# Substitutions in a minibinder against an ASCH domain-containing protein

Our target is an ASCH domain-containing protein from unclassified Candidatus Saccharibacteria.

Here is its sequence: MEEIGVESSLVEAIISGEKTVEVRLGKPRFLKIQPGDNIYIREDRYDDSVITYSLHEAAKIHIEQILYFETFDELFSAVNHESIVPKAKSEDEALQICRKFYSKKDEKEYGVVALFFSLV

And here is our starting binder: MKREELKKELKEVKKAIRKVVAKILKAKESVELQTLHYTLFVLFFMARRSGDEEPLDKYIEKVAKSGGGDLVKLVAYAEQYREIKKQLQ

Folding the sequences together gives this model.
Amino acid sequence: MEEIGVESSLVEAIISGEKTVEVRLGKPRFLKIQPGDNIYIREDRYDDSVITYSLHEAAKIHIEQILYFETFDELFSAVNHESIVPKAKSEDEALQICRKFYSKKDEKEYGVVALFFSLV
Amino acid sequence: MKREELKKELKEVKKAIRKVVAKILKAKESVELQTLHYTLFVLFFMARRSGDEEPLDKYIEKVAKSGGGDLVKLVAYAEQYREIKKQLQ
Repeated sequence: MEEIGVESSLVEAIISGEKTVEVRLGKPRFLKIQPGDNIYIREDRYDDSVITYSLHEAAKIHIEQILYFETFDELFSAVNHESIVPKAKSEDEALQICRKFYSKKDEKEYGVVALFFSLV
Repeated sequence: MKREELKKELKEVKKAIRKVVAKILKAKESVELQTLHYTLFVLFFMARRSGDEEPLDKYIEKVAKSGGGDLVKLVAYAEQYREIKKQLQ
């Protein structure tokens, strides 16, 4: 069973049901995921770029559907940002948050993926 | 095209994207349709780089016959969205 690391506040959003979509670069690891897969969520917390807390199996998600886009702009045009980053006040803020993690160079190289999921 | 007209067109394409995505999610597509979507995305990407659209055109017909017509629309709308965004830069 695959595992992906997610920041604590977003894990809380997964558990509450507010976050139902995860976004990543279209790297080989994420392109192998299929509808029907179950994935463990590892909860990670950072202090000065060092993980200070990890909780394995903090949640379990079932992949319902996967959509592919060339850019995060296209992805956010297709998917309500509140389902991805519930605390973002706008689509622009959600996009800015994504750009802190994913460079435009990598976006152009790999494209992006939206993983639609339900909590198990 | 005026900047305001481009913004209006972008808004309409966004609505079309959201509508077709809702249809795709509601239909609960099979693993086979997921594979078709991935392949369609890759072929759109390659056609833009190479200028050779024949592989894409053949695959679009396959996807449409397999019940993936909404996937074809999504990829086309996403392309249109990206093109308008370029013009607004």

Every structure and every effect on binding that follows is computed rather than measured.

## Lys14Asn/Arg82Asn

Following Lys14Asn/Arg82Asn, the target is predicted to be bound less well than by the starting design. On the binder, Lys14 in helix 1 forms a salt bridge with target Glu91, and Arg82 in helix 4 pairs with target Glu70 and Glu74. The neutral asparagines give up these bridges, although Asn82 hydrogen-bonds to Glu70 and Glu74. Lost charge pairing is a plausible cause, but we cannot blame either substitution alone. The starting design remains the current lead.

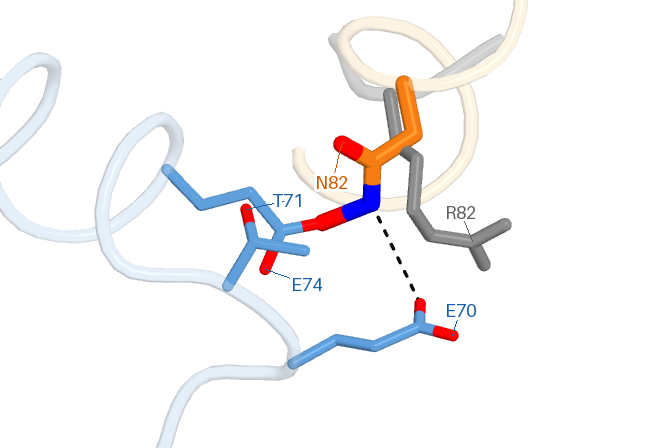
Arg82Asn beside target Glu70 and Glu74, with the old side chain gray, the new one orange and target residues blue. Each close-up shows one of several predicted models, with close polar atoms joined by dashes; the discussion ignores those that don't recur across predictions.

## Leu25Ser

The Leu25Ser variant is expected to bind about as strongly as the current lead. Leu25, in helix 1, rests against target Gln65 and Phe116. The smaller serine keeps only Phe116, while binder Glu29 picks up target His62 and Glu64, perhaps compensating. We keep leucine.

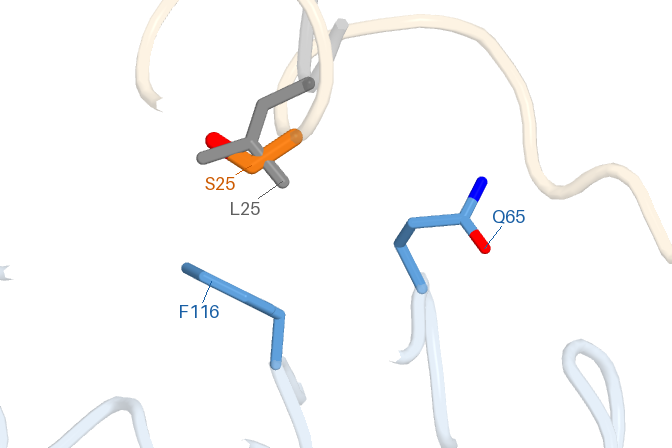
Leu25Ser with target Gln65 and Phe116.

## Phe41Tyr

If we make Phe41Tyr, predicted binding is essentially untouched. This helix 2 ring lies against target Tyr68 and Phe69. Tyrosine trades Phe69 for target Leu31 and hydrogen-bonds to the backbone of target Tyr110. That looks like an even exchange, and phenylalanine stays.

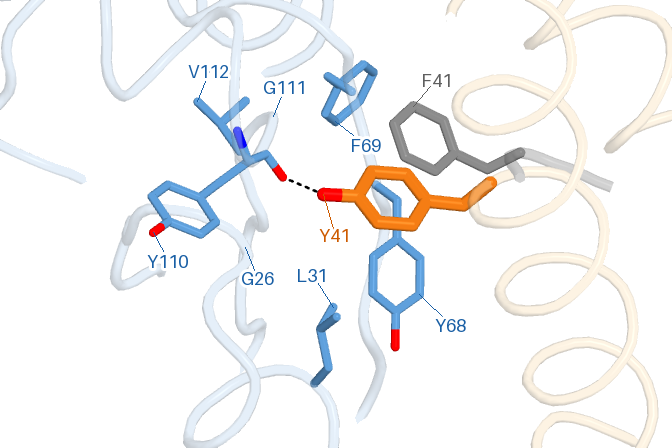
Phe41Tyr among target Leu31, Tyr68, Phe69 and Tyr110.

## Tyr81Lys

The Tyr81Lys variant is predicted to bind less avidly than the current lead. Tyr81, in helix 4, covers target Glu74 and Ser77. Lysine adds hydrogen bonds and a salt bridge to target Asp73, but leaves Glu74, and binder Lys14, Arg18 and Arg82 each lose some packing. The broad ring, which we retain, seems worth more than another charge pair.

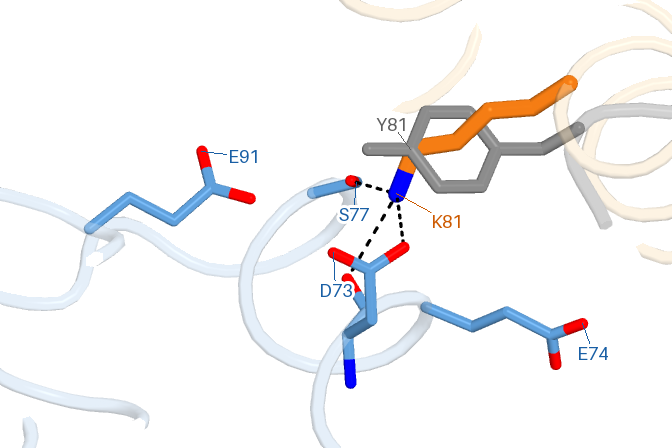
Tyr81Lys facing target Asp73, Glu74 and Ser77.

## Ser30Asp

Following Ser30Asp, the target is expected to be bound far better than by the current lead. Ser30, in the loop between helices 1 and 2, has no lasting contact with the target. Asp30 hydrogen-bonds through its backbone to target Gln65, and neighbouring Glu29 settles against target Gly36 and His62. Because Asp30 uses its backbone, I infer that its side chain helps indirectly, by shaping the loop. This variant becomes the current lead.

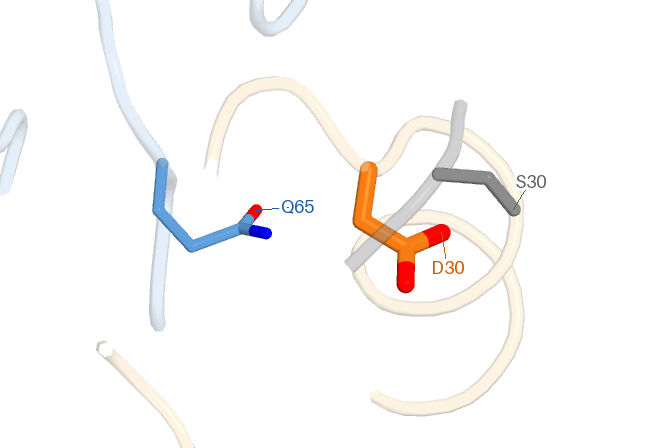
Ser30Asp next to target Gln65.

## Arg48Thr

The Arg48Thr variant binds far less strongly in the prediction, so we leave it behind. Arg48 reaches from helix 2 to form a salt bridge with target Glu70. Short, neutral threonine scarcely reaches that glutamate, which suggests the pairing matters a great deal.

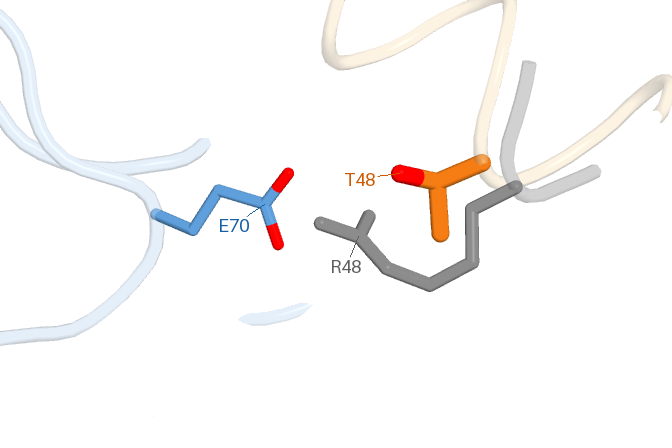
Arg48Thr with target Glu70.

## Arg18Glu

If we make Arg18Glu, modelled binding is severely compromised. Arg18, in helix 1, hydrogen-bonds to the backbone of target Phe76 and Ser77 and pairs with target Glu91. Glutamate merely grazes target Ser77 and Ala78. It cannot donate those hydrogen bonds, and Glu91 may repel it. Arginine stays.

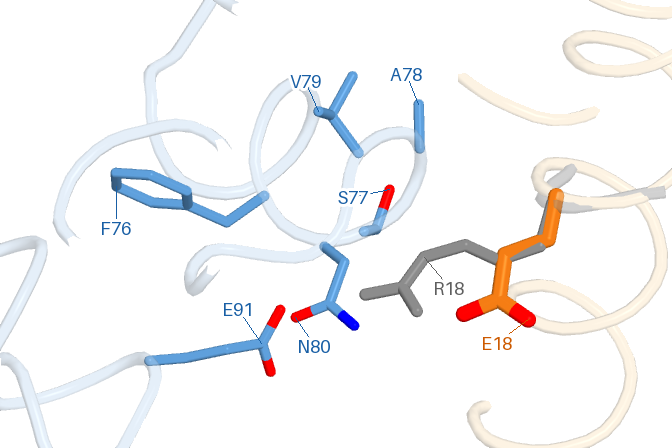
Arg18Glu near target Phe76, Ser77, Ala78 and Glu91.

## Gln34Tyr

The Gln34Tyr variant is expected to bind far less avidly than the current lead, and is dropped. Binder Gln34, in helix 2, nestles among target Pro35, Ile66 and Tyr68, hydrogen-bonding to Tyr68 and the Ile33 backbone. Tyrosine keeps these contacts and adds others, but binder Asp30 and Leu33 lose target Gln65, and binder Val31 loses Pro35. The bulky ring may push the neighbouring stretch out of position.

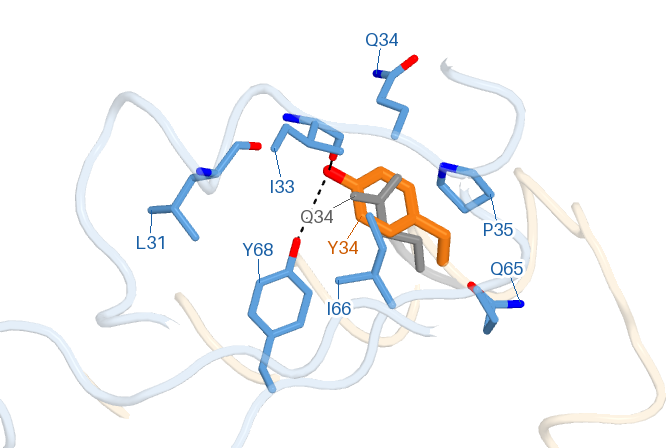
Gln34Tyr among target Ile33, Pro35, Gln65, Ile66 and Tyr68.

## Ile17Leu/Phe45Lys

Following Ile17Leu/Phe45Lys, the target is predicted to be bound better than by the current lead. Position 17, in helix 1, meets target Ala78 either way, and position 45, in helix 2, still only skims target Glu70, Lys108 and Glu109. Elsewhere, binder Leu74 regains target Leu67, and Tyr81 gains a hydrogen bond to target Ser77 as Arg18 loses packing there. These shifts offer no clear explanation, and this step cannot separate the substitutions. Both go forward in the current lead.

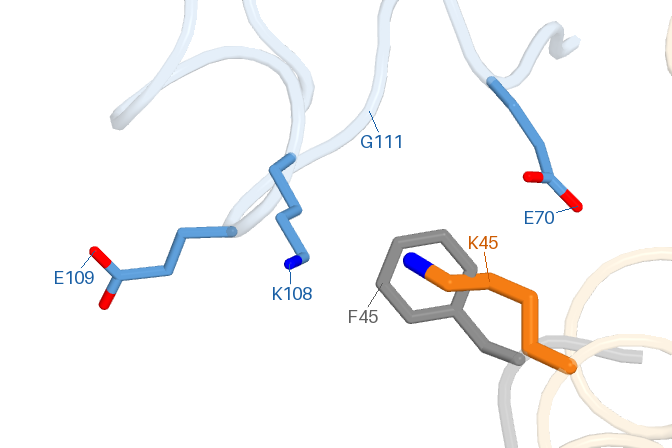
Phe45Lys near target Glu70, Lys108 and Glu109.

## Leu33Ser

The Leu33Ser variant is computed to bind much less strongly. Leu33, early in helix 2, leans on target Gln65. Serine loses that contact, and binder Ala27 and Glu29 lose their hydrogen bonds to target Gln65 and His62, respectively. Leucine may brace the whole loop, and we keep it.

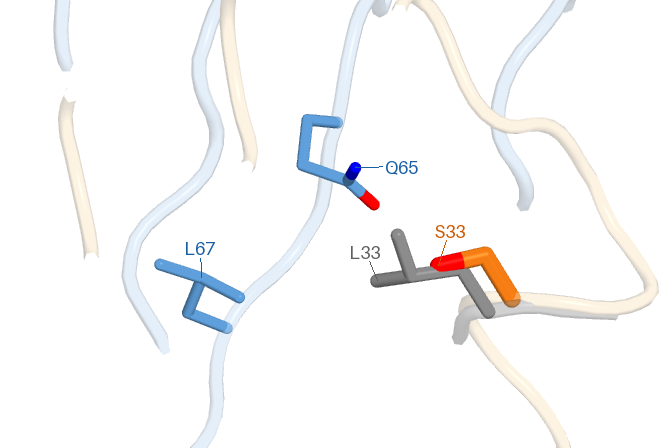
Leu33Ser with target Gln65 and Leu67.

## Lys14Arg

If we make Lys14Arg, binding is expected to stay about the same. Both side chains touch target Ser77 and pair with Glu91, and arginine adds a hydrogen bond to Ser77. Either positive residue seems to serve, so the current lead stands.

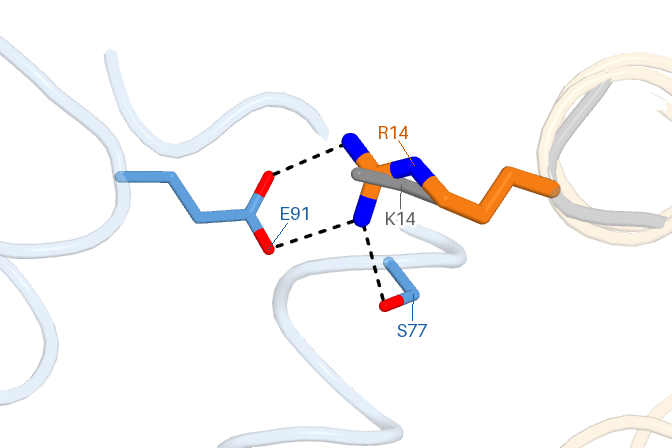
Lys14Arg facing target Ser77 and Glu91.

## Arg18Lys/Val21Thr

The Arg18Lys/Val21Thr variant is predicted to bind less avidly than the current lead. Lys18 keeps the hydrogen bonds to the target backbone but loses the bridge to Glu91. One turn along helix 1, polar threonine gives up valine's hydrophobic contact with target Leu67. Either loss could matter, and neither substitution goes forward.

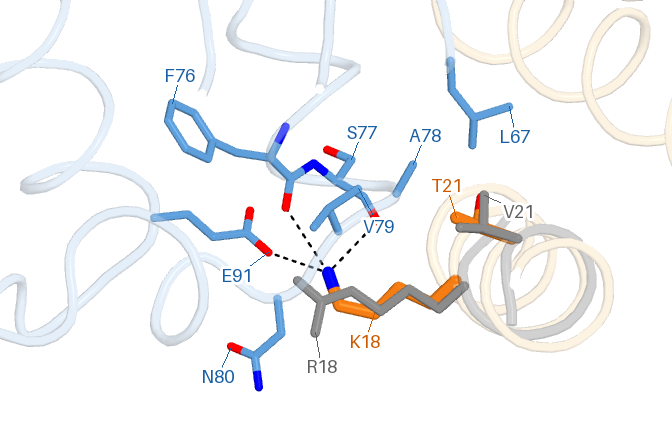
Arg18Lys/Val21Thr with target Leu67, Phe76, Ser77 and Glu91.

## Glu29Lys

Following Glu29Lys, the target is expected to be bound far worse than by the current lead. You might think lysine would suit the nearby target Glu64. But Glu29 hydrogen-bonds to target His62 and pairs backbone to backbone with Glu64. Lysine loses both bonds, and binder Ala27 and Asp30 let go of target Gln65. Loop geometry appears to outweigh charge matching, and glutamate stays.

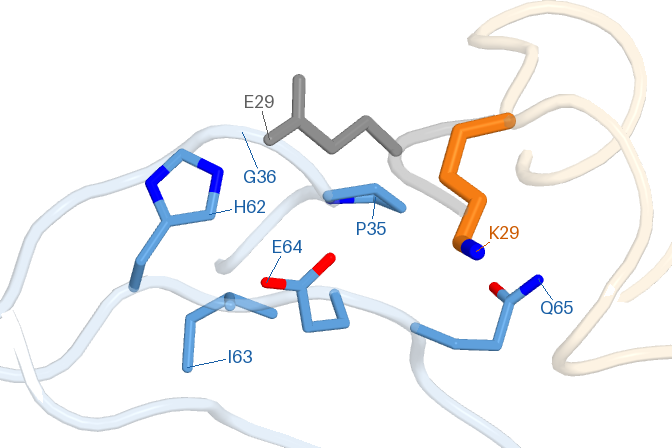
Glu29Lys beside target Gly36, His62, Glu64 and Gln65.

## Lys19Glu/Ala78Thr

The Lys19Glu/Ala78Thr variant is modelled as binding about as strongly as the current lead, and is not adopted. Position 19, in helix 1, has no persistent target contact with either residue. In helix 4, binder Thr78 gains packing against target Glu74 while Arg82 loses it, so those changes may cancel.

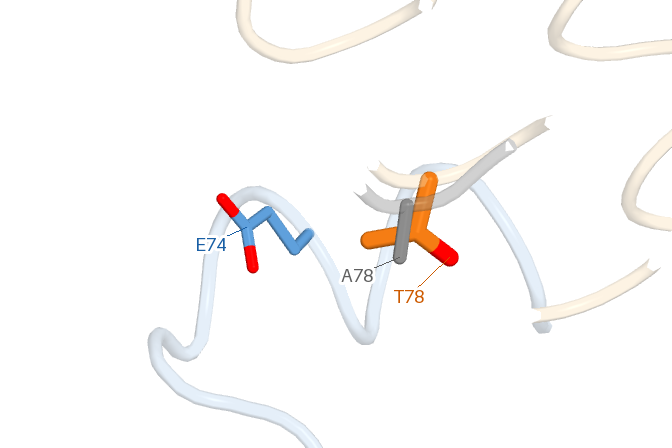
Binder Ala78Thr next to target Glu74.

## Phe41Leu

If we make Phe41Leu, predicted binding is much the same. Phenylalanine now spans target Tyr68, Phe69 and Glu70. Leucine holds only Tyr68, and binder Asp30 loses its bond to target Gln65. Every residue tried here touches Tyr68, which may be enough, and the Asp30 bond alone seems dispensable. The current lead is unchanged.

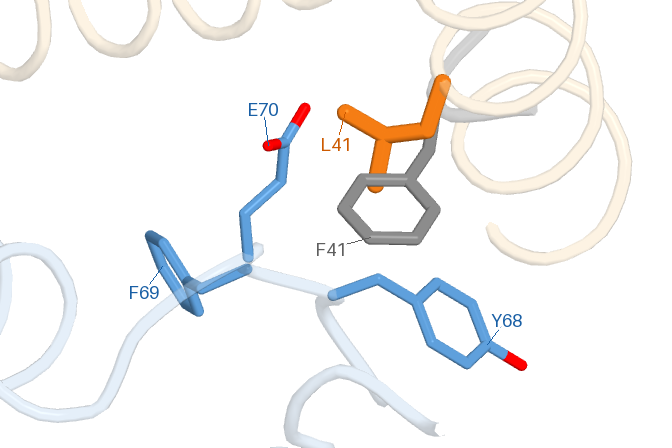
Phe41Leu with target Tyr68, Phe69 and Glu70.

## Arg18Lys

The Arg18Lys variant is expected to bind about as well as the current lead, which we retain. Lysine lies against target Ser77 and Ala78 without arginine's hydrogen bonds or salt bridge, so a long, positive side chain may matter more than those particular bonds. This step also points to Val21Thr as the likelier cause of the decline with Arg18Lys/Val21Thr.

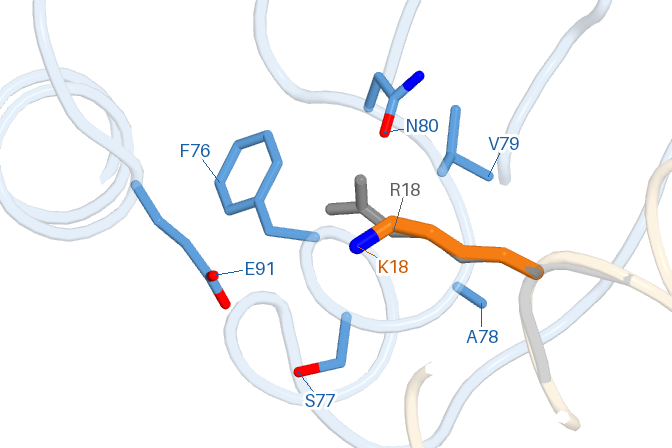
Arg18Lys near target Phe76, Ser77, Ala78 and Glu91.

## What this target wants from a binder

Our best design carries Ile17Leu/Ser30Asp/Phe45Lys and is predicted to bind far better than the start, with a confidently modelled interface.

Here is its sequence: MKREELKKELKEVKKALRKVVAKILKAKEDVELQTLHYTLFVLFKMARRSGDEEPLDKYIEKVAKSGGGDLVKLVAYAEQYREIKKQLQ

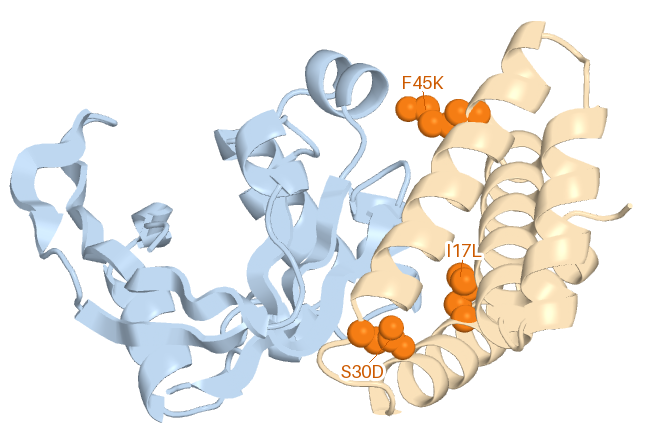
The final complex, with the target pale blue, the binder pale orange and the side chains of Ile17Leu/Ser30Asp/Phe45Lys as orange spheres.

The predictions favor a binder loop seated along the target strand from His62 to Gln65, with glutamate at 29 and aspartate at 30, followed by hydrophobic Leu33 and hydrogen-bonding Gln34. Facing the target's acidic residues, they favor arginine at 48 and either lysine or arginine at 18. Positive charge at 14 and 82 also looks useful, though it was only removed jointly, just as Leu17 and Lys45 were only introduced together.

For packing, the predictions favor aromatic Tyr81 and probably nonpolar Val21, while position 41 accepts phenylalanine, tyrosine or leucine. They argue against reversing the charge at 18 or 29, putting small polar residues at 33 or 48, and adding a bulky ring at 34, even when it brings new contacts.